A tryptophan lies at the heart of this site, on a strand of an SH3 domain-containing protein from Enterobacterales, with other aromatic rings and several acidic loop residues around it. The binder is a 126-residue nanobody. All structures here are computed, and every stated effect on binding comes from an interface score rather than an experiment.

Target: MRKGIVIHDYVSAYPNPIKLQAGDIVSISHSDIEYPYWIWTTNSLNVSGWVPQQILDLIYPDNAICKEDYTAHELTVKAGEYLYLDRVLNGWYWAYKDSGEAGWMPQEYIDSKMP

Starting nanobody: QVQLQESGGGLVQAGGSLRLSCAASGSISSFFLVGWYRQAPGKEREFVAGIYGGGNTNYADSVKGRFTISRDNAKNTVYLQMNSLKPEDTAVYYCAVRKHPSLGVRFGDVSAMDYWGQGTQVTVSS

Here is the predicted structure of the unmutated complex.
Amino acid sequence: MRKGIVIHDYVSAYPNPIKLQAGDIVSISHSDIEYPYWIWTTNSLNVSGWVPQQILDLIYPDNAICKEDYTAHELTVKAGEYLYLDRVLNGWYWAYKDSGEAGWMPQEYIDSKMP
Amino acid sequence: QVQLQESGGGLVQAGGSLRLSCAASGSISSFFLVGWYRQAPGKEREFVAGIYGGGNTNYADSVKGRFTISRDNAKNTVYLQMNSLKPEDTAVYYCAVRKHPSLGVRFGDVSAMDYWGQGTQVTVSS
């Protein structure tokens, strides 16, 4: 797993992130062009959040089946902190702190060429 | 802390035009979204137009084709050109900023915005 360094502070403003399990049937919407390939999704507990299109099998007109476990949990970090980078989806890293806490981070807030 | 100051409001006849300005204390190209919202008397504050850090724009259906949002990064200013004004456009217009992206908010919503200006009154007479 590659390391990156946080170059901007980021504070998660999302205290109840959407959580999905593989096989979940969810409601979807397609209303925001600034988040291409993210789908505004609502789970059976009526919690909503952005979900990568890559992990959804869309069912016309307004539903989808989730293909893998997912959370929209975001990390809270400070500039200078190191993260372990797992995958990139649609401009966001799925990353780990030294503590083992995992979450999403905007790609532009991390310099992945250092160390 | 971002500080926002709106200007350019006033009284105009129906069919007329106004240009609103929003001056920001920080670099506007670094914000995720700069938006215009409006609140008519007795109504909830609603989205009017937004410009993203990358330059893409979005508009409420009620203003599409009549209003244009733009920015001047050198002046840290966002503009709202309002043409073909109608009496129903009468409201206090607010500039607002979302500083960072998030996977938990739907942009355009009032609750998605971090900082607000004081507002400028627009009155359209019939």

Numbering is sequential along each chain, with no antibody scheme applied. The tryptophan is target Trp50. In the starting model, Leu103 in the binder's CDR3 pairs with it backbone to backbone and nestles among target Trp38, Trp50, Trp92 and Trp104, while CDR1 and CDR2 meet the target loop from Asp32 to Tyr35. Every swap is in the binder, and each mutant is built on and compared with the running best, initially the starting nanobody.

Lys99Thr+His100Phe, in CDR3, is predicted to be strongly deleterious. Lys99 only grazes target Tyr109, but His100 lies against target Tyr10 and Tyr109 and hydrogen-bonds to the latter. A phenyl ring cannot make that bond, which may matter, although the mutant has no reliable pose to inspect.

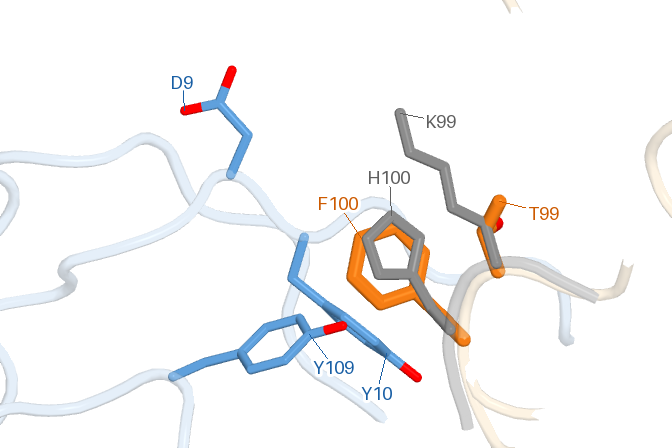
Lys99Thr+His100Phe laid onto the earlier pose near target Asp9, Tyr10 and Tyr109, with old side chains gray, new ones orange and target residues blue. Here and below, any dashes link polar atoms that lie close in one sampled model; only those that persist from model to model count as bonds in the text.

With Ser102Arg+Leu103His, also in CDR3, the modelled interaction gets much weaker. Ser102 normally hydrogen-bonds to target Glu74 and, through its backbone, to target Tyr35, while Leu103 fills the tryptophan cluster. No trustworthy pose emerges. A long cation and a polar ring plausibly suit this tight, largely hydrophobic spot poorly.

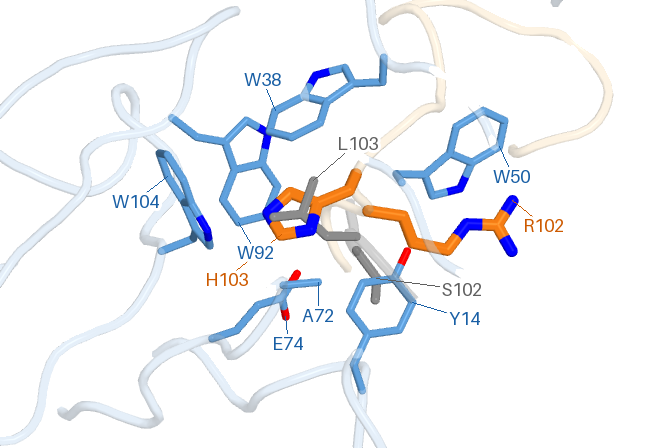
Ser102Arg+Leu103His with target Trp38, Trp50, Glu74, Trp92 and Trp104.

The single CDR3 swap Pro101Tyr ranks far worse. Proline rests on target Trp92 and Pro106 and makes a backbone hydrogen bond to target Tyr10. The tyrosine mutant cannot be placed with confidence, suggesting a need for proline's compact shape or its restraint of the loop.

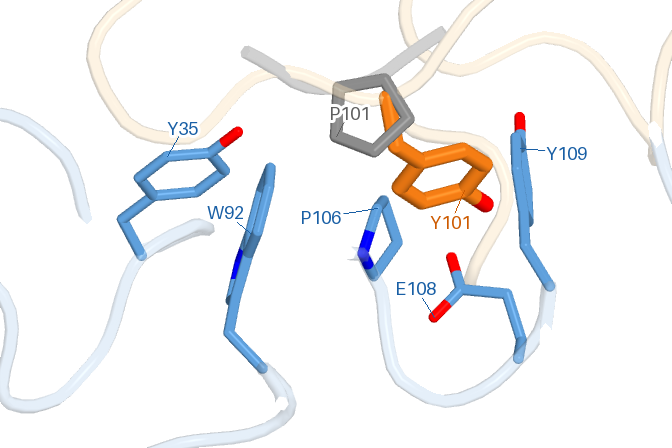
Pro101Tyr laid onto the earlier pose near target Tyr35, Trp92, Pro106 and Tyr109.

Ser102Arg+Gly104Ile is expected to reduce affinity sharply. Gly104 in CDR3 only brushes target Tyr14, Trp40, Trp50 and Glu74, and the mutant's pose is again uncertain. Arg102 is shared with an earlier poor mutant and is therefore suspect, but neither pair isolates it.

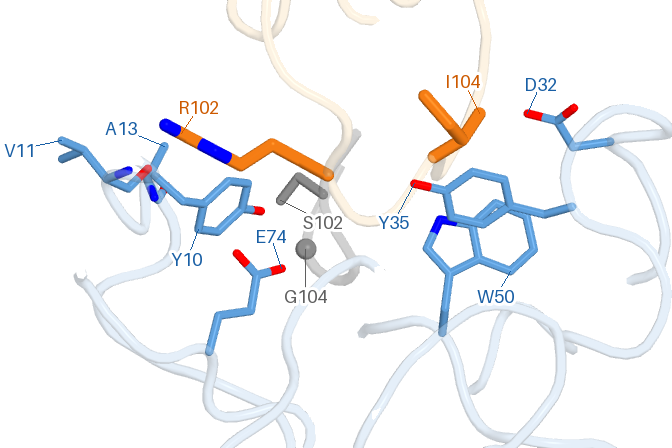
Ser102Arg+Gly104Ile laid onto the earlier pose near target Tyr10, Tyr35, Trp50 and Glu74.

Gly104Asn+Val105Thr is expected to enhance affinity and becomes the running best. Where glycine offered little, Asn104 lies against target Tyr14 and hydrogen-bonds to target Glu74 and the backbone of target Ala72. Thr105 keeps valine's backbone bond to target Trp50 and also meets Tyr14. A small amide seems well matched to these polar partners, though either swap may contribute.

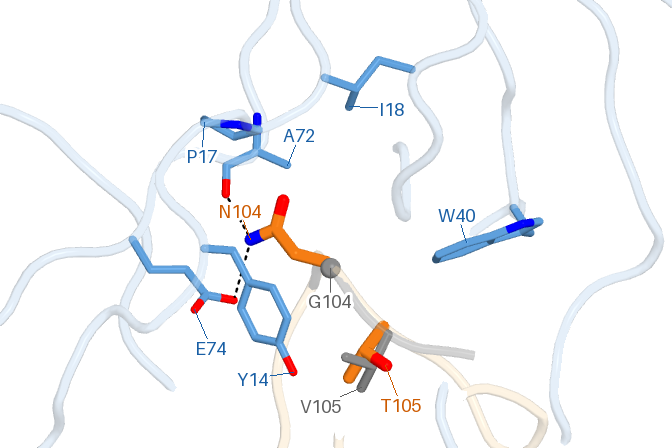
Gly104Asn+Val105Thr with target Tyr14, Pro17, Ala72 and Glu74.

Phe107Val, further along CDR3, ranks better and is carried forward. The phenylalanine makes only glancing contact with target Asp32, whereas Val107 forms a backbone hydrogen bond to target Glu34. The smaller side chain may let the main chain settle against this acidic loop.

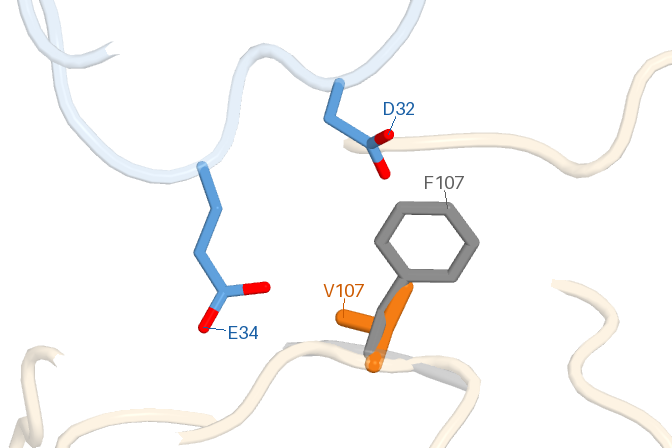
Phe107Val with target Asp32 and Glu34.

Leu33Phe+Val107Phe is inferior by the score. Position 33, in CDR1, makes no lasting contact with either side chain. The restored Phe107 leans on target Asp32 and gives up the bond to Glu34, and binder Arg106 loses a salt bridge to Asp32. This agrees with a preference for valine at 107, although the CDR1 swap may play a part.

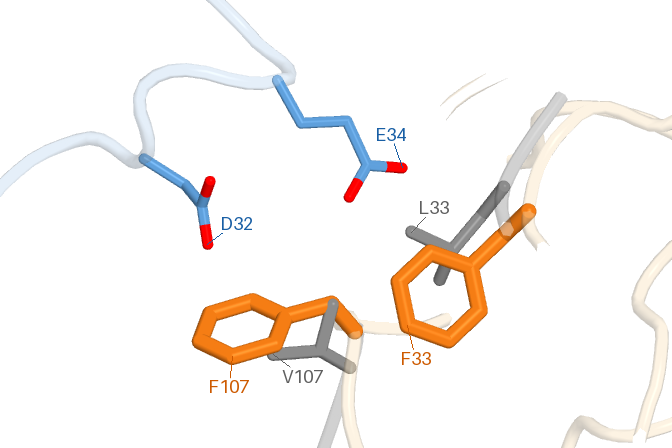
Leu33Phe+Val107Phe with target Asp32 and Glu34.

Arg106Asp+Gly108Thr, in CDR3, is predicted to be beneficial and becomes the running best. Asp106 trades arginine's salt bridge to target Asp32 for a hydrogen bond to target His30, while staying against target Trp40 and Trp50. Binder Tyr52 now bonds to Asp32, and Val107 loses its bond to Glu34. Removing the long arginine may make room for CDR2. Position 108 has no stable contact before or after, but an indirect effect remains possible.

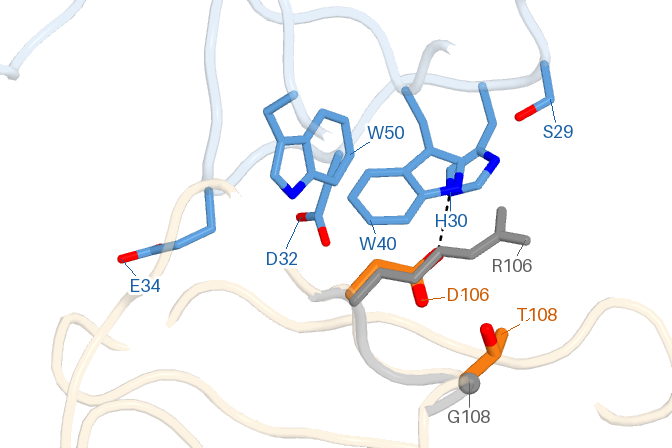
Arg106Asp+Gly108Thr with target His30, Asp32, Trp40 and Trp50.

For Pro101Ile+Ser102Met, the modelled interaction gets far weaker. The pose shifts, with Ile101 against target Trp38, Trp50 and Trp92 and Met102 scarcely reaching the target. The hydrogen bonds from these positions to target Tyr10, Tyr35 and Glu74 disappear. The added hydrophobic bulk appears to unseat the loop.

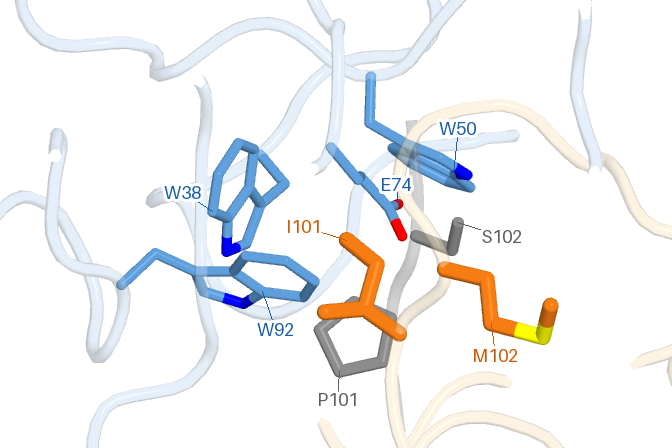
Pro101Ile+Ser102Met, with the old binder laid onto the new pose, near target Trp38, Trp50, Glu74 and Trp92.

Pro101Phe+Asn104Tyr ranks worse. Phe101 contacts target Tyr35, Trp50 and Trp92 but lacks proline's bond to target Tyr10. Tyr104 spreads over target Tyr14, Pro17, His73 and Glu74, replacing asparagine's bonds with one to the Glu74 backbone. The extra aromatic surface apparently fails to repay the lost interactions.

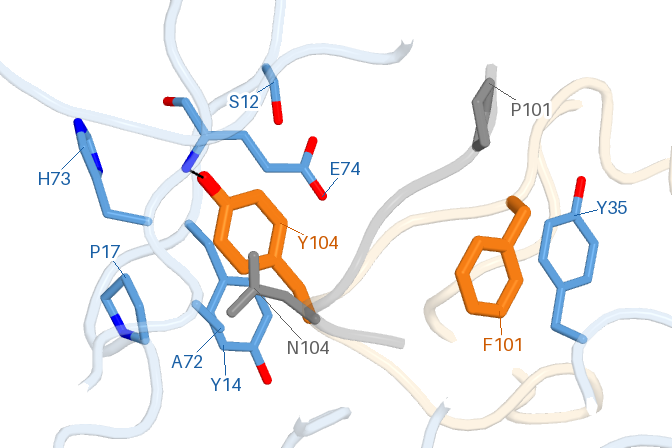
Pro101Phe+Asn104Tyr with target Tyr14, Pro17, Tyr35, His73 and Glu74.

Tyr52His+Asp106Phe is predicted to be highly deleterious. In CDR2, His52 still touches target Glu34 but loses tyrosine's contact and hydrogen bond with target Asp32. Phe106 lies against target His30, Asp32, Trp40 and Trp50, yet cannot hydrogen-bond to His30 as aspartate does. Either lost bond could contribute.

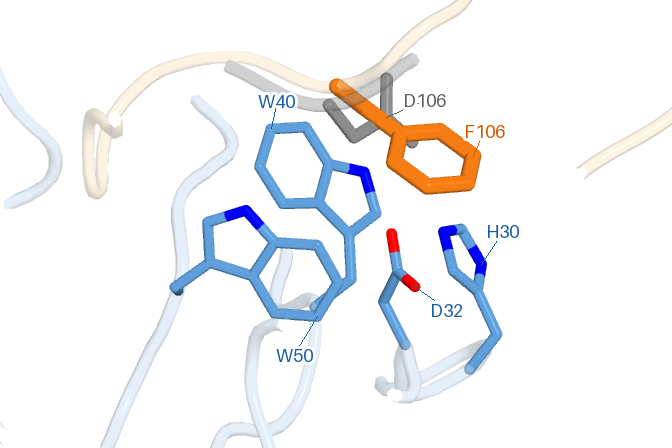
Asp106Phe with target His30, Asp32, Trp40 and Trp50.

Gly53Ser+Arg98Lys, in CDR2 and CDR3 respectively, is expected to reduce affinity. Neither original residue holds a steady contact, and of the new ones only Lys98 skims the target, at Tyr14. Direct contacts therefore explain little, but binder Tyr52 and Asn56 let go of target Asp32 and Ile33, hinting at a disturbed CDR2.

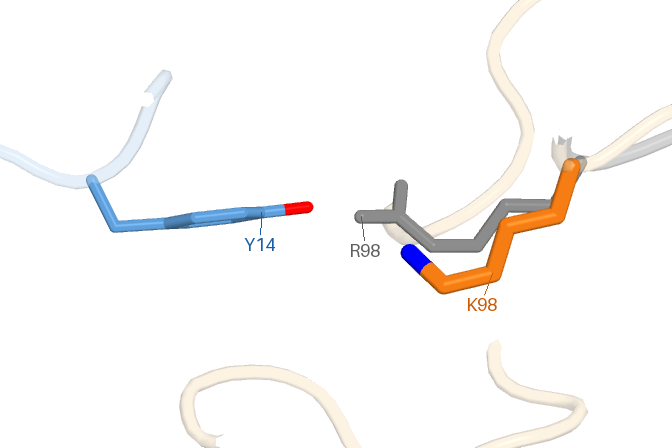
Arg98Lys with target Tyr14.

Asn104Gly alone ranks far worse. Reverting to glycine removes the hydrogen bonds to target Ala72 and Glu74 and the close fit against target Tyr14 and Pro17, and binder Asp106 slips off target Trp50. This mutant isolates the asparagine as an important contributor to the running best's predicted affinity.

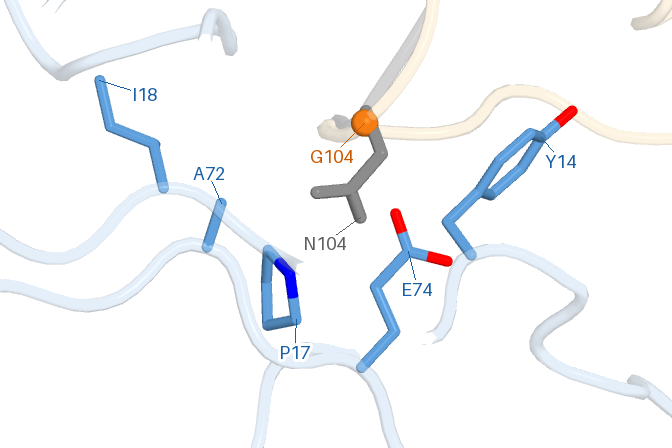
Asn104Gly with target Tyr14, Pro17, Ala72 and Glu74.

The CDR2 pair Tyr52Leu+Asn56Ala is markedly inferior by the score. Leu52 keeps contact with target Glu34 but loses Asp32, and Ala56 gives up both asparagine's bond to Glu34 and its contact with target Ile33. Neither new side chain can donate a hydrogen bond, a likely handicap facing two carboxylates.

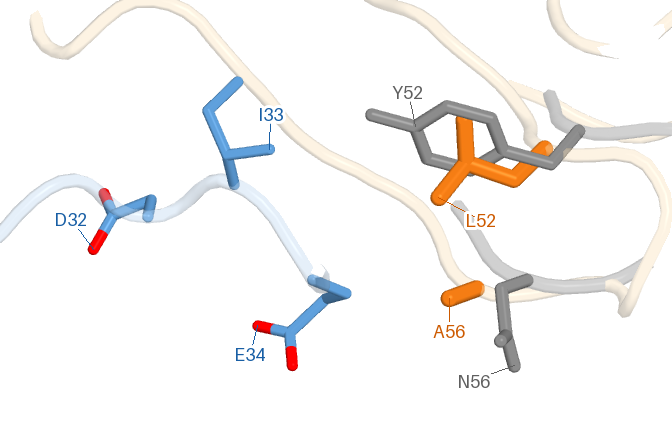
Tyr52Leu+Asn56Ala with target Asp32, Ile33 and Glu34.

Phe32Met+Asn58Phe is expected to reduce affinity greatly. In CDR1, Met32 abandons the phenyl ring's contacts with target Glu34 and Tyr35. In CDR2, Phe58 rests on Glu34 in place of asparagine's hydrogen bond to target Asp32, and binder Tyr52 switches its bond from Asp32 to Glu34. Both swaps probably loosen the hold on this loop.

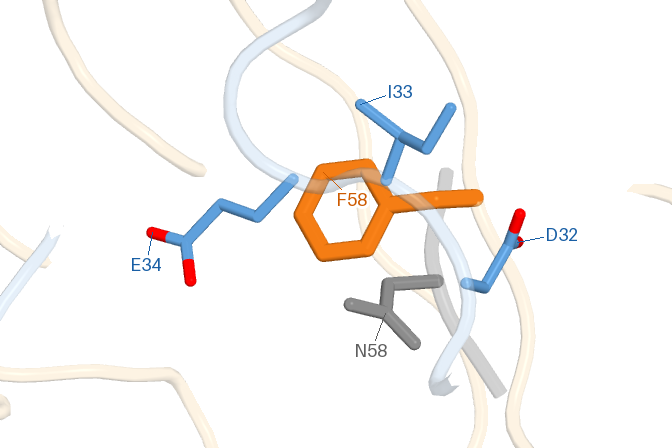
Asn58Phe with target Asp32, Ile33 and Glu34.

With Leu103Ile+Asp106His, the modelled interaction gets weaker. Ile103 retains leucine's backbone bonds and all four target tryptophans, adding contact with target Ala72 and Glu74 but losing Tyr35. His106 stays on target Trp40 and Trp50 without the bond to His30. That missing bond or the altered branching at 103 could be responsible.

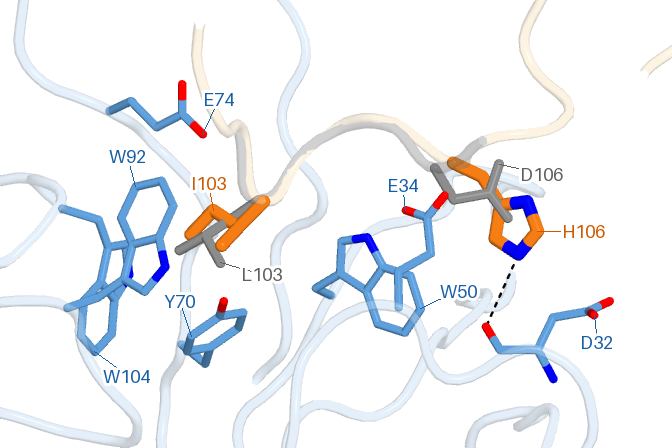
Leu103Ile+Asp106His with target Trp50, Glu74, Trp92 and Trp104.

Lys99Phe+Thr105Trp ranks much worse. The local contacts do not show why, since Phe99 grazes target Tyr109 as lysine does, and Trp105 keeps threonine's contact with target Tyr14 and backbone bond to Trp50. Binder Tyr52 does lose target Asp32, so the larger rings may disturb the fit at a distance.

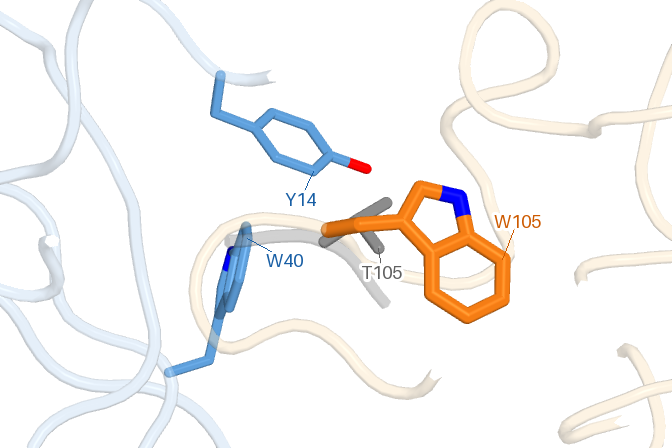
Thr105Trp with target Tyr14 and Trp40.

The best design overall carries Gly104Asn+Val105Thr+Arg106Asp+Phe107Val+Gly108Thr, all in CDR3. It ranks far better than the starting nanobody, and its interface is predicted with confidence.

Final nanobody: QVQLQESGGGLVQAGGSLRLSCAASGSISSFFLVGWYRQAPGKEREFVAGIYGGGNTNYADSVKGRFTISRDNAKNTVYLQMNSLKPEDTAVYYCAVRKHPSLNTDVTDVSAMDYWGQGTQVTVSS

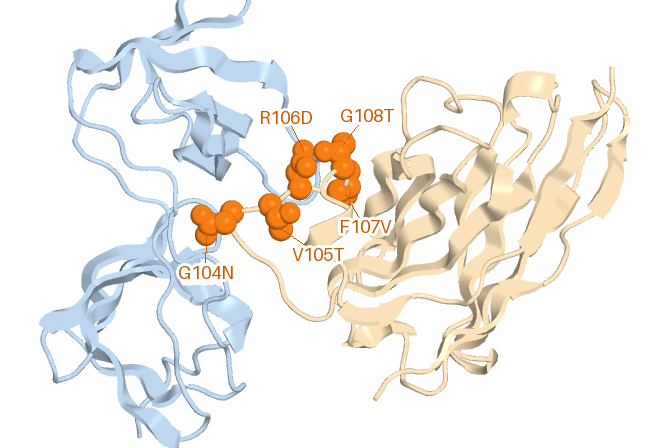
The whole final complex, with the target pale blue, the binder pale orange and side chains that differ from the start as orange spheres.

The predictions favor a CDR3 that places an aliphatic side chain, Leu103, in the target's tryptophan cluster, with backbone bonds from binder positions 103 and 105 to target Trp50. Leading into it, they favor keeping His100 against target Tyr10 and Tyr109, the rigid Pro101 on target Trp92, and the small Ser102 beside target Glu74. Beyond it, they prefer compact, mostly polar residues: Asn104 for target Ala72 and Glu74, Thr105 by target Tyr14, Asp106 for target His30, and valine over phenylalanine at 107. The target's acidic Asp32 and Glu34 are best met by the hydrogen-bond donors Tyr52, Asn56 and Asn58 of CDR2, with binder Phe32 covering target Glu34 and Tyr35.

The models disfavor replacing Pro101, enlarging Ser102, stripping donors from CDR2 and putting aromatic rings at binder positions 104 to 107. Single swaps support the choices at 101, 104 and 107, while the rest rely on paired swaps and modelled contacts. Rich as the site is in aromatic residues, it is predicted to reward close fit and well-placed hydrogen bonds over added bulk.